# Substitutions in an antibody Fv against a DUF1428 domain-containing protein

The target is a DUF1428 domain-containing protein from Alphaproteobacteria: MSYVNDSVTPVPSDARDAYVASAKQAWALLAEYGALEISENWGDKVPSGQHTDFLRAVDLRDDETIVFSWVRWPDRDTAERCEAAMQNDHRFGALPMPFDGTRMIYGGFTNLFTARADDTPPR

The starting Fv, numbered sequentially along each chain: VH: QVQLQQSGGGLVQPGGSMKIFCAASGFISEFARIDWVRQSPEKGLEWVAEINKLPKGTETYYAESVKGRFTITRDDSKSRMSLQMNSLRAEDTGIYYCSGLDFNLTYWGQGTTVTVSS VL: DIQLTQTPLSLPVSLGDQASISCRSSQSLYLYWAAYLLHWYLQKPGQSPKLLIYKASNRASGVPDRFSGSGSGTDFTLKISSVEAEDLGVYFCSQRKNFRTFGGGTKLEIK

The two are predicted to dock like this:
């Protein structure tokens, strides 16, 4: 049963390339700890809502773009071991952060269901 | 509850060598980092060395002031850590603490005094 | 290296006073997907340091509610809402985002 870390990040709109470069460095470390997948997604059509929305969730500023991200782990224990190690592995502390980390939101989620169009074997 | 018990230490002449020890009573996570931190009136608390288990292997790091002279080692089968100190100098005098960093928890040994004096 | 500057170096108080100690970092202490790796320790005379606050604002087990930590980025504060005699000693901030460094300490003492 896989486990996912999701995040929403307010990134300066002119820092897209720096963000991607940082995310690739982070991926190398996460993969070393057993992560299965990373996905980084640049906001395109991110509407405002009546009660709340992605924009308000991170106090998005006029010159920023929403980035929606996830990291997939084989299980919760693997994700938690990496989280514990991050505080001690200096390579994580050296990652550039071309965004305001204080407004980033994130969490861990137990996968309930995953389907891919090409996962079903042919008969 | 984890407790770190230190041993060794004492008086040593400049240029001499000494080994100090730290033993854990209780479980420490395999991912816990172990440091030596020293304290002196002149410099306060000063990180000296660390040993950490990474996926690619065990890594050691040293403060510039001790690099090449000090060696940290860890024996997980005995829950014991040591610091070999060679070519000791007067400025190495202080109270040496072992410190365990395990997720949000921090453990400290009781301290071992090392005095480098003629 | 990340440098930490603590102020004040000495903080004389009367019992019951509020106390406030500042720690400023030369670099942001935020770790990606985590909190700030800024910690506070109390060292009483003749003892080793003991953890008070981890990740800027979380009280360690057994630490009274009168202790609180706050701050973000490079500026952090430890507050004691009403100082008691058992709170006397030297307070250190520390970071472990990149290796480990300590502030110079703040001695909390009775006037």
């Amino acid at each position: 049963m896989s486990y996912v870390n999701d995040s929403v990040t307010p990134v300066p709109s002119d820092a897209r390339d720096a963000y991607v470069a940082s995310a690739k460095q982070a991926w190398a470390l996460l993969a070393e700890y057993g992560a299965l997948e990373i996905s980084e997604n640049w906001g395109d059509k991110v509407p405002s809502g009546q009660h709340t929305d992605f924009l308000r969730a991170v106090d998005l500023r006029d010159d920023e773009t929403i980035v929606f991200s996830w990291v997939r782990w084989p299980d919760r224990d693997t994700a938690e071991r990496c989280e514990a190690a991050m505080q001690n592995d200096h390579r994580f502390g050296a990652l550039p952060m071309p965004f305001d980390g204080t407004r980033m939101i994130y969490g861990g989620f137990t996968n309930l269901f995953t389907a891919r169009a090409d996962d079903t074997p042919p008969r | 509850q984890v407790q770190l018990q230190q041993s060794g230490g004492g008086l040593v002449q400049p240029g001499g060598s000494m080994k100090i020890f730290c033993a854990a009573s209780g479980f420490i996570s395999e991912f816990a980092r172990i440091d030596w931190v020293r304290q002196s009136p002149e410099k306060g608390l000063e990180w000296v060395a660390e040993i950490n288990k990474l996926p690619k292997g065990t890594e050691t790091y040293y403060a510039e002031s001790v690099k090449g002279r000090f060696t940290i080692t860890r024996d997980d089968s005995k829950s014991r850590m040591s610091l070999q100190m060679n070519s000791l100098r007067a400025e190495d005098t202080g109270i040496y603490y072992c410190s365990g960093l395990d997720f949000n928890l921090t453990y400290w040994g009781q301290g071992t005094t090392v005095t480098v004096s003629s | 290296d990340i440098q930490l500057t603590q102020t004040p170096l000495s903080l004389p108080v009367s019992l019951g006073d509020q106390a406030s100690i500042s720690c400023r970092s030369s670099q942001s202490l935020y770790l990606y997907w985590a909190a700030y790796l800024l910690h506070w320790y109390l060292q009483k005379p003749g003892q080793s340091p003991k953890l008070l606050i981890y990740k800027a604002s979380n009280r360690a087990s057994g630490v009274p509610d009168r202790f609180s930590g706050s701050g973000s980025g490079t500026d952090f504060t430890l507050k004691i809402s009403s100082v008691e005699a058992e709170d006397l000693g030297v307070y250190f901030c520390s970071q472990r985002k990149n290796f480990r460094t300590f502030g110079g300490g703040t001695k909390l003492e009775i006037k």

All structures and binding effects here are computed predictions, not measurements.

## Design 1

The substitutions are heavy-chain L101→Y and light-chain K55→V, and the pair is predicted to reduce affinity relative to the starting Fv, our first reference.

Heavy-chain L101 only grazes target N88, whereas tyrosine rests against target Q87 and N88 and hydrogen-bonds to Q87. Light-chain position 55 just brushes Q87 as either lysine or valine. These contacts do not explain the loss, a reminder that a new hydrogen bond need not improve a design. Neither substitution is kept.

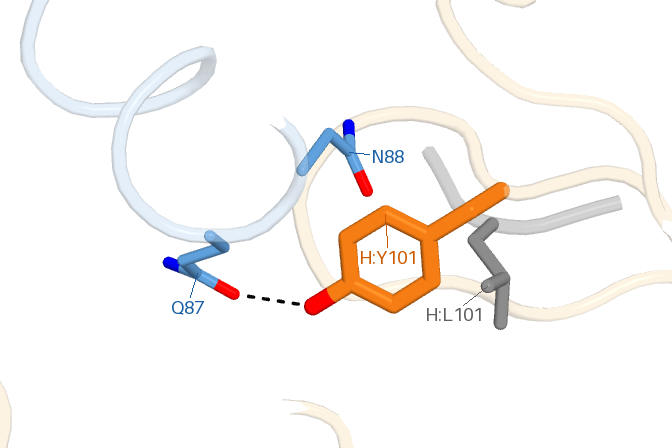
Heavy-chain L101→Y beside target Q87 and N88, with the old side chain gray, the new one orange and target residues blue. The close-ups each come from a single predicted structure, whose polar contacts are dashed; a bond that most other predictions lack is treated as absent in the text.

## Design 2

Adding light-chain Y32→D and F99→R to the reference is expected to weaken binding.

The tyrosine lies against target M97 and F99, and aspartate trades these for target M104. Light-chain F99 contacts target H90 and hydrogen-bonds to it through the backbone, while arginine finds no stable partner. Each substitution replaces a packed aromatic ring with a charge, so either could be responsible. The reference stands.

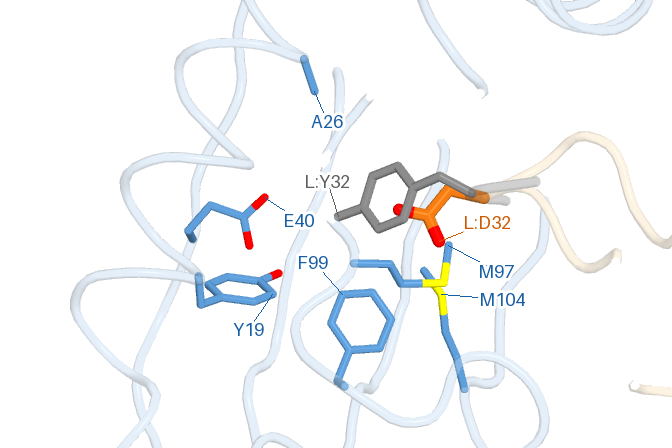
Light-chain Y32→D among target residues including M97, F99 and M104.

## Design 3

Heavy-chain E50→T is predicted to be roughly neutral for binding.

Glutamate touches and hydrogen-bonds to target H90, and the shorter threonine makes no lasting contact. Elsewhere, light-chain Y30 loses its bond to target G101, while heavy-chain F31 meets target Y33 and A85 and heavy-chain K56 meets target E32. The gains may offset the losses. The reference keeps its glutamate.

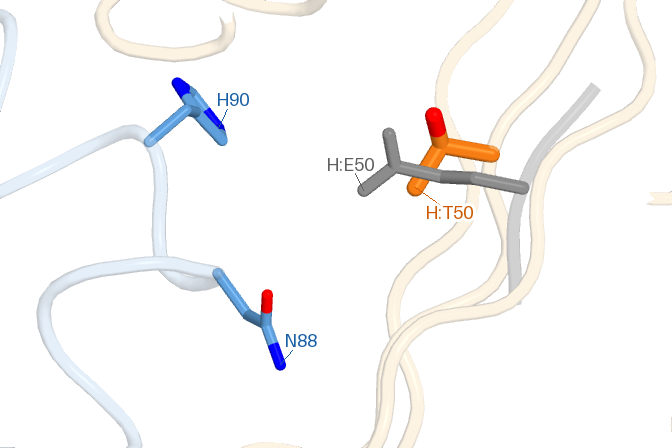
Heavy-chain E50→T near target N88 and H90.

## Design 4

With light-chain Y30→L and L31→I, the prediction is affinity-enhancing.

Leucine at position 30 keeps the tyrosine's contacts with target M97 and G101, gives up a hydrogen bond to the G101 backbone, and reaches target T102, which light-chain Y36 releases. Isoleucine at 31 holds target M86 but loses target F92, and light-chain K55 settles against target Q87. A compact aliphatic side chain may fit position 30 better than a large ring, although this design cannot separate the substitutions. Both enter the new reference.

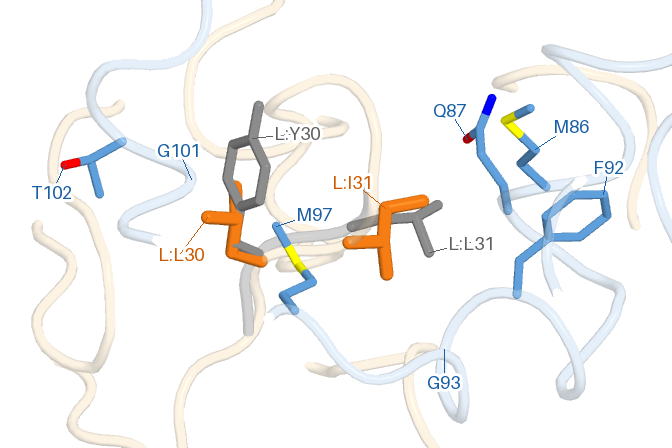
Light-chain Y30→L and L31→I with target residues including M86, F92, M97, G101 and T102.

## Design 5

Introducing light-chain L30→V and F99→V should leave predicted binding about the same.

Valine at 30 retains target M97 and G101, and light-chain Y36 takes back target T102. Valine at 99 still touches target H90 but loses the backbone hydrogen bond, while heavy-chain R33 gains a bond to that histidine. Other residues appear to cover for the smaller side chains. Neither valine is carried forward.

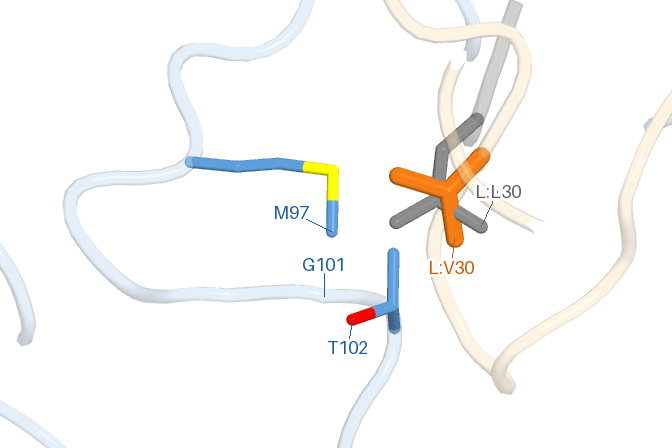
Light-chain L30→V beside target M97, G101 and T102.

## Design 6

Light-chain A34→S is computed to be essentially neutral for binding.

Alanine only skims target G101 and Y106, and serine skims Y106 alone. Both are probably too short to engage the target from here, so the added hydroxyl finds no partner on it. The reference is unchanged.

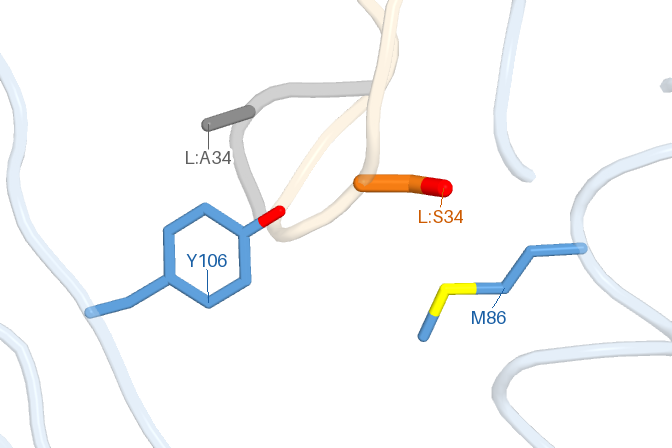
Light-chain A34→S near target M86 and Y106, with the old binder laid onto the new pose.

## Design 7

This design carries light-chain Y32→L and F99→L, and its predicted class is about affinity-neutral.

In the current reference, light-chain Y32 hydrogen-bonds to target S22 and contacts target L95, M97 and F99. Leucine loses the bond and lies among target A26, L30, M86, F92, L95 and M97. Light-chain L99 stays against target H90 without the backbone bond. Broader hydrophobic contact may roughly repay the lost polar interactions, and the pair is set aside.

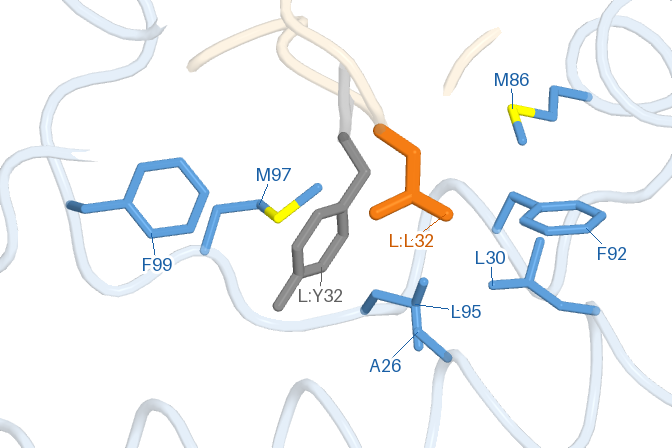
Light-chain Y32→L among target A26, L30, M86, F92, L95, M97 and F99.

## Design 8

Putting heavy-chain R33→H and light-chain Y32→E into the binder is expected to make little difference to binding.

Histidine stays against target N88 but lacks the arginine's hydrogen bond to its backbone. Glutamate gives up target S22, L95 and M97, keeps target F99 and adds target M104. Heavy-chain L101 picks up target Q87, but the contacts do not make clear why the losses cost so little. The reference stays.

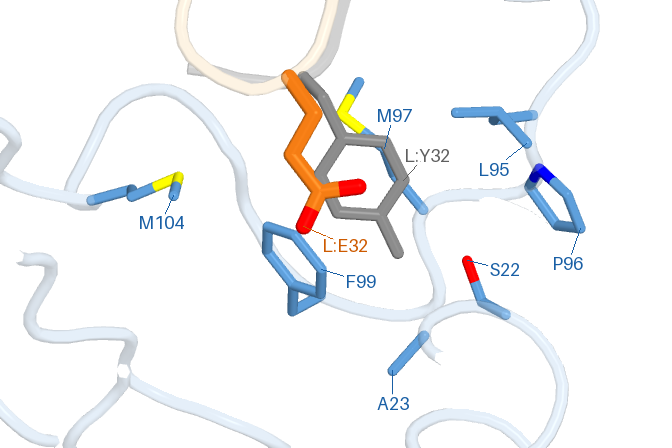
Light-chain Y32→E with target residues including S22, L95, M97, F99 and M104.

## Design 9

Light-chain A34→R is predicted to be favorable for binding.

Where alanine hardly reaches the target, arginine hydrogen-bonds to the backbone of target M104. Compare design 6: serine can also donate a hydrogen bond, yet it brings no gain. The likely difference is reach, since arginine carries its donors at the end of a long, flexible chain. This design becomes the reference.

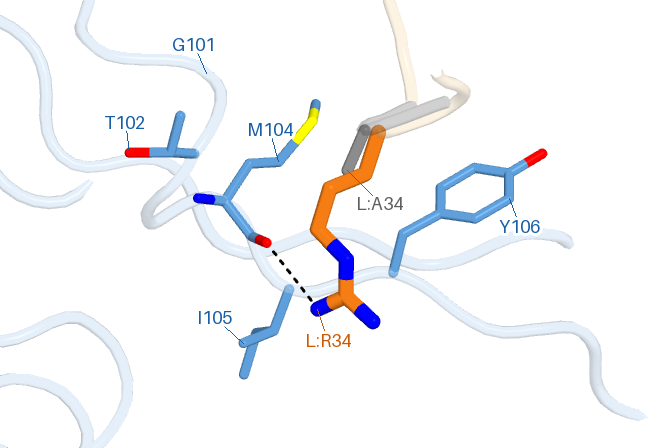
Light-chain A34→R beside target G101, T102, M104, I105 and Y106.

## Design 10

The pair light-chain Y32→R and A35→I is modelled as affinity-enhancing.

Arginine preserves the tyrosine's hydrogen bond to target S22 and its contacts with target M97 and F99. It adds contact with target A26, a hydrogen bond to target Y19 and a salt bridge to target E40, while target L95 passes to light-chain W33. Arginine plausibly suits this site because its aliphatic stem can lie along nonpolar residues while its charged tip meets polar ones.

Isoleucine at 35 lightly brushes target E83 and M86, where alanine has no stable contact. The contacts point toward the arginine, but its share is not isolated. Both substitutions join the reference.

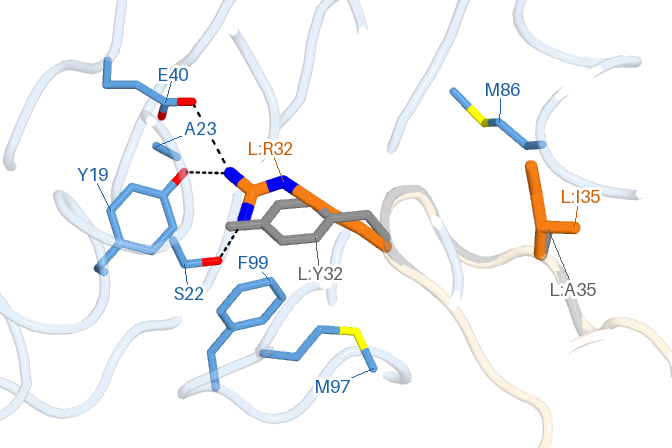
Light-chain Y32→R and A35→I with target residues including Y19, S22, E40, M86, M97 and F99.

## Design 11

Making light-chain L30→Y in this reference is expected to weaken binding greatly.

Tyrosine recovers its hydrogen bond to the backbone of target G101 but loses target T102, and light-chain W33 loses target M104. The bulky ring may disturb how this loop, CDR-L1, sits on the target. This single reversion suggests that leucine contributes to the gain in design 4, though the surrounding loop now differs. Leucine stays.

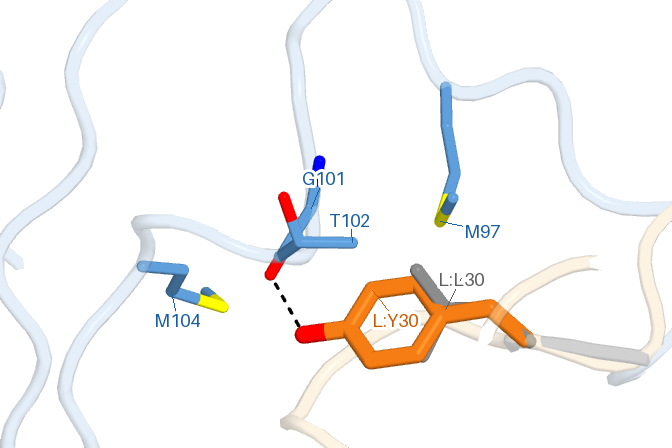
Light-chain L30→Y beside target M97, G101, T102 and M104.

## Design 12

Light-chain W33→F is close to neutral for predicted binding.

Tryptophan spans target A26, L30, M86, F92, L95, M104 and Y106. Phenylalanine keeps L30, M86, F92 and L95, which may be the part of this hydrophobic patch that matters most. Light-chain R32 also loses its bonds to target Y19 and E40, while heavy-chain K56 gains a salt bridge to target E32. Those arginine bonds therefore seem either dispensable or compensated. The reference keeps tryptophan.

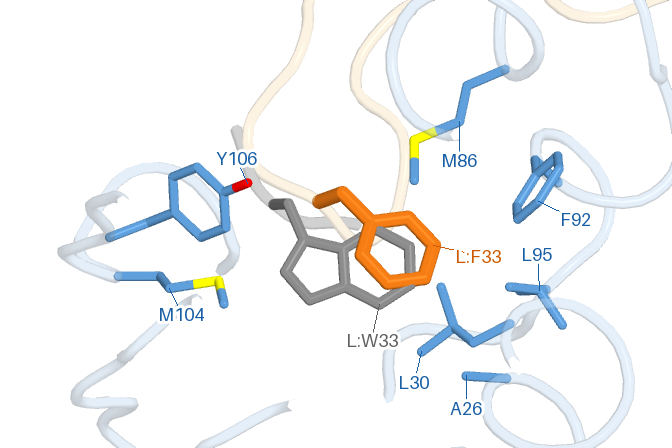
Light-chain W33→F among target A26, L30, M86, F92, L95, M104 and Y106.

## Design 13

For heavy-chain N52→G with light-chain F99→H, the computed verdict is affinity-reducing.

Glycine removes the asparagine's hydrogen bond to the backbone of target N88 and may loosen its loop. Histidine only grazes target H90, against which phenylalanine sits closely. Heavy-chain R33 gains a bond to H90, but heavy-chain L101 lets go of N88. Either substitution could account for the decline, and neither is kept.

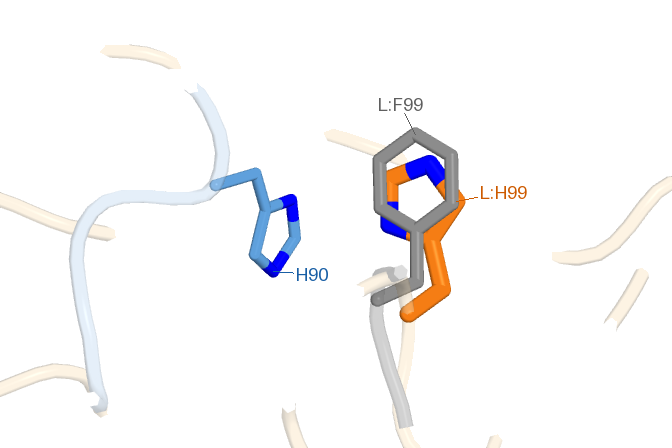
Light-chain F99→H beside target H90.

## Design 14

Adding light-chain R32→N and K97→Q should make binding much weaker, according to the prediction.

Asparagine touches only target M86, giving up the arginine's bonds to target Y19, S22 and E40 and its contacts with target A26, M97 and F99. Glutamine at 97 meets target G93 just as lysine does. The shortened side chain at 32 is thus the likelier cause, although both substitutions remove a positive charge and neither is tested alone. The reference is retained.

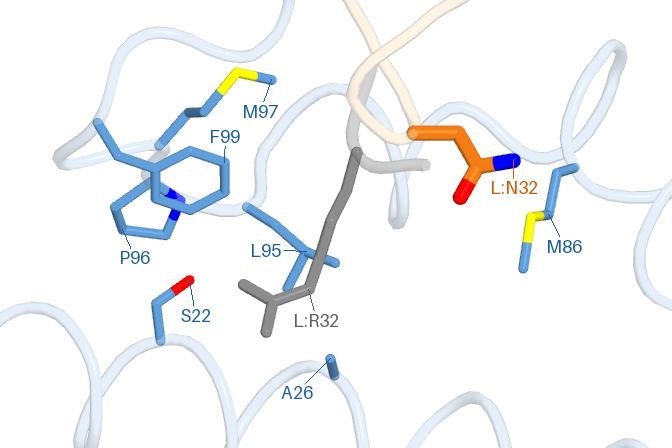
Light-chain R32→N with target residues including S22, A26, M86, M97 and F99.

## Design 15

Heavy-chain L54→Y with light-chain W33→F is predicted to be about neutral for binding.

Tyrosine keeps the leucine's contact with target D89 and adds target R91. Phenylalanine again holds target L30, M86, F92 and L95. Since it is nearly neutral alone in design 12, the tyrosine's extra contact appears to add little. Neither substitution is carried forward.

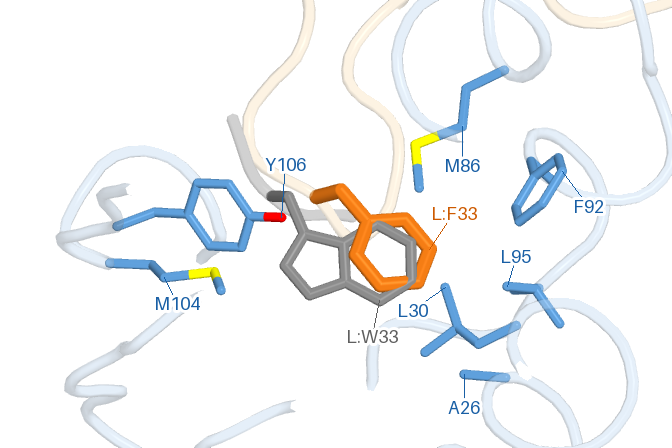
Light-chain W33→F with target residues including L30, M86, F92 and L95.

## The final design and what the target wants

The best overall is design 10, which carries light-chain Y30→L, L31→I, Y32→R, A34→R and A35→I, all in CDR-L1. It is predicted to bind far better than the starting Fv, and its interface is modelled with confidence.

Its sequence: VH: QVQLQQSGGGLVQPGGSMKIFCAASGFISEFARIDWVRQSPEKGLEWVAEINKLPKGTETYYAESVKGRFTITRDDSKSRMSLQMNSLRAEDTGIYYCSGLDFNLTYWGQGTTVTVSS VL: DIQLTQTPLSLPVSLGDQASISCRSSQSLLIRWRIYLLHWYLQKPGQSPKLLIYKASNRASGVPDRFSGSGSGTDFTLKISSVEAEDLGVYFCSQRKNFRTFGGGTKLEIK

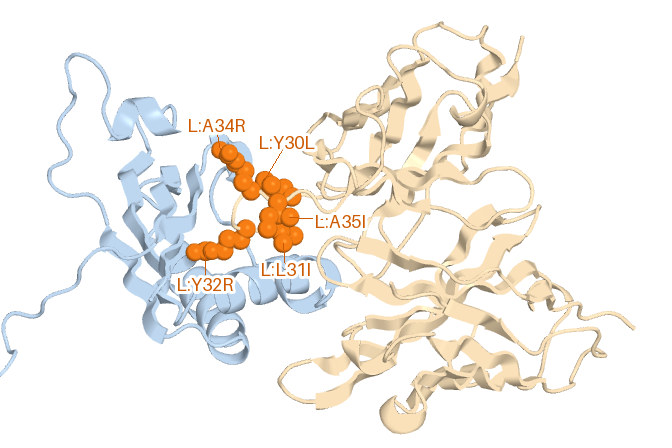
The final complex, with the target pale blue, the binder pale orange and side chains that differ from the start as orange spheres.

The predictions favor a CDR-L1 that combines hydrophobic packing with long polar side chains. At light-chain 30 they favor a compact aliphatic residue against target M97, G101 and T102. Light-chain I31 and an aromatic residue at 33, tryptophan or phenylalanine, cover the patch around target M86 and F92. Arginine is favored at light-chain 34, where it reaches the backbone of target M104, and at light-chain 32, tested together with I35, where it reaches target Y19, S22 and E40.

The other side of the modelled interface centers on target Q87, N88 and H90. Here the predictions favor keeping heavy-chain N52 and L101 and a nonpolar residue at light-chain 99, although that evidence comes from paired substitutions. Heavy-chain E50 appears replaceable.

They most strongly disfavor tyrosine at light-chain 30 and the joint replacement of light-chain R32 and K97 by neutral amides. Designs with a short polar side chain at light-chain 32, or arginine or histidine at light-chain 99, also fare worse. Throughout, an added hydrogen bond or contact is best judged alongside what its neighbors lose.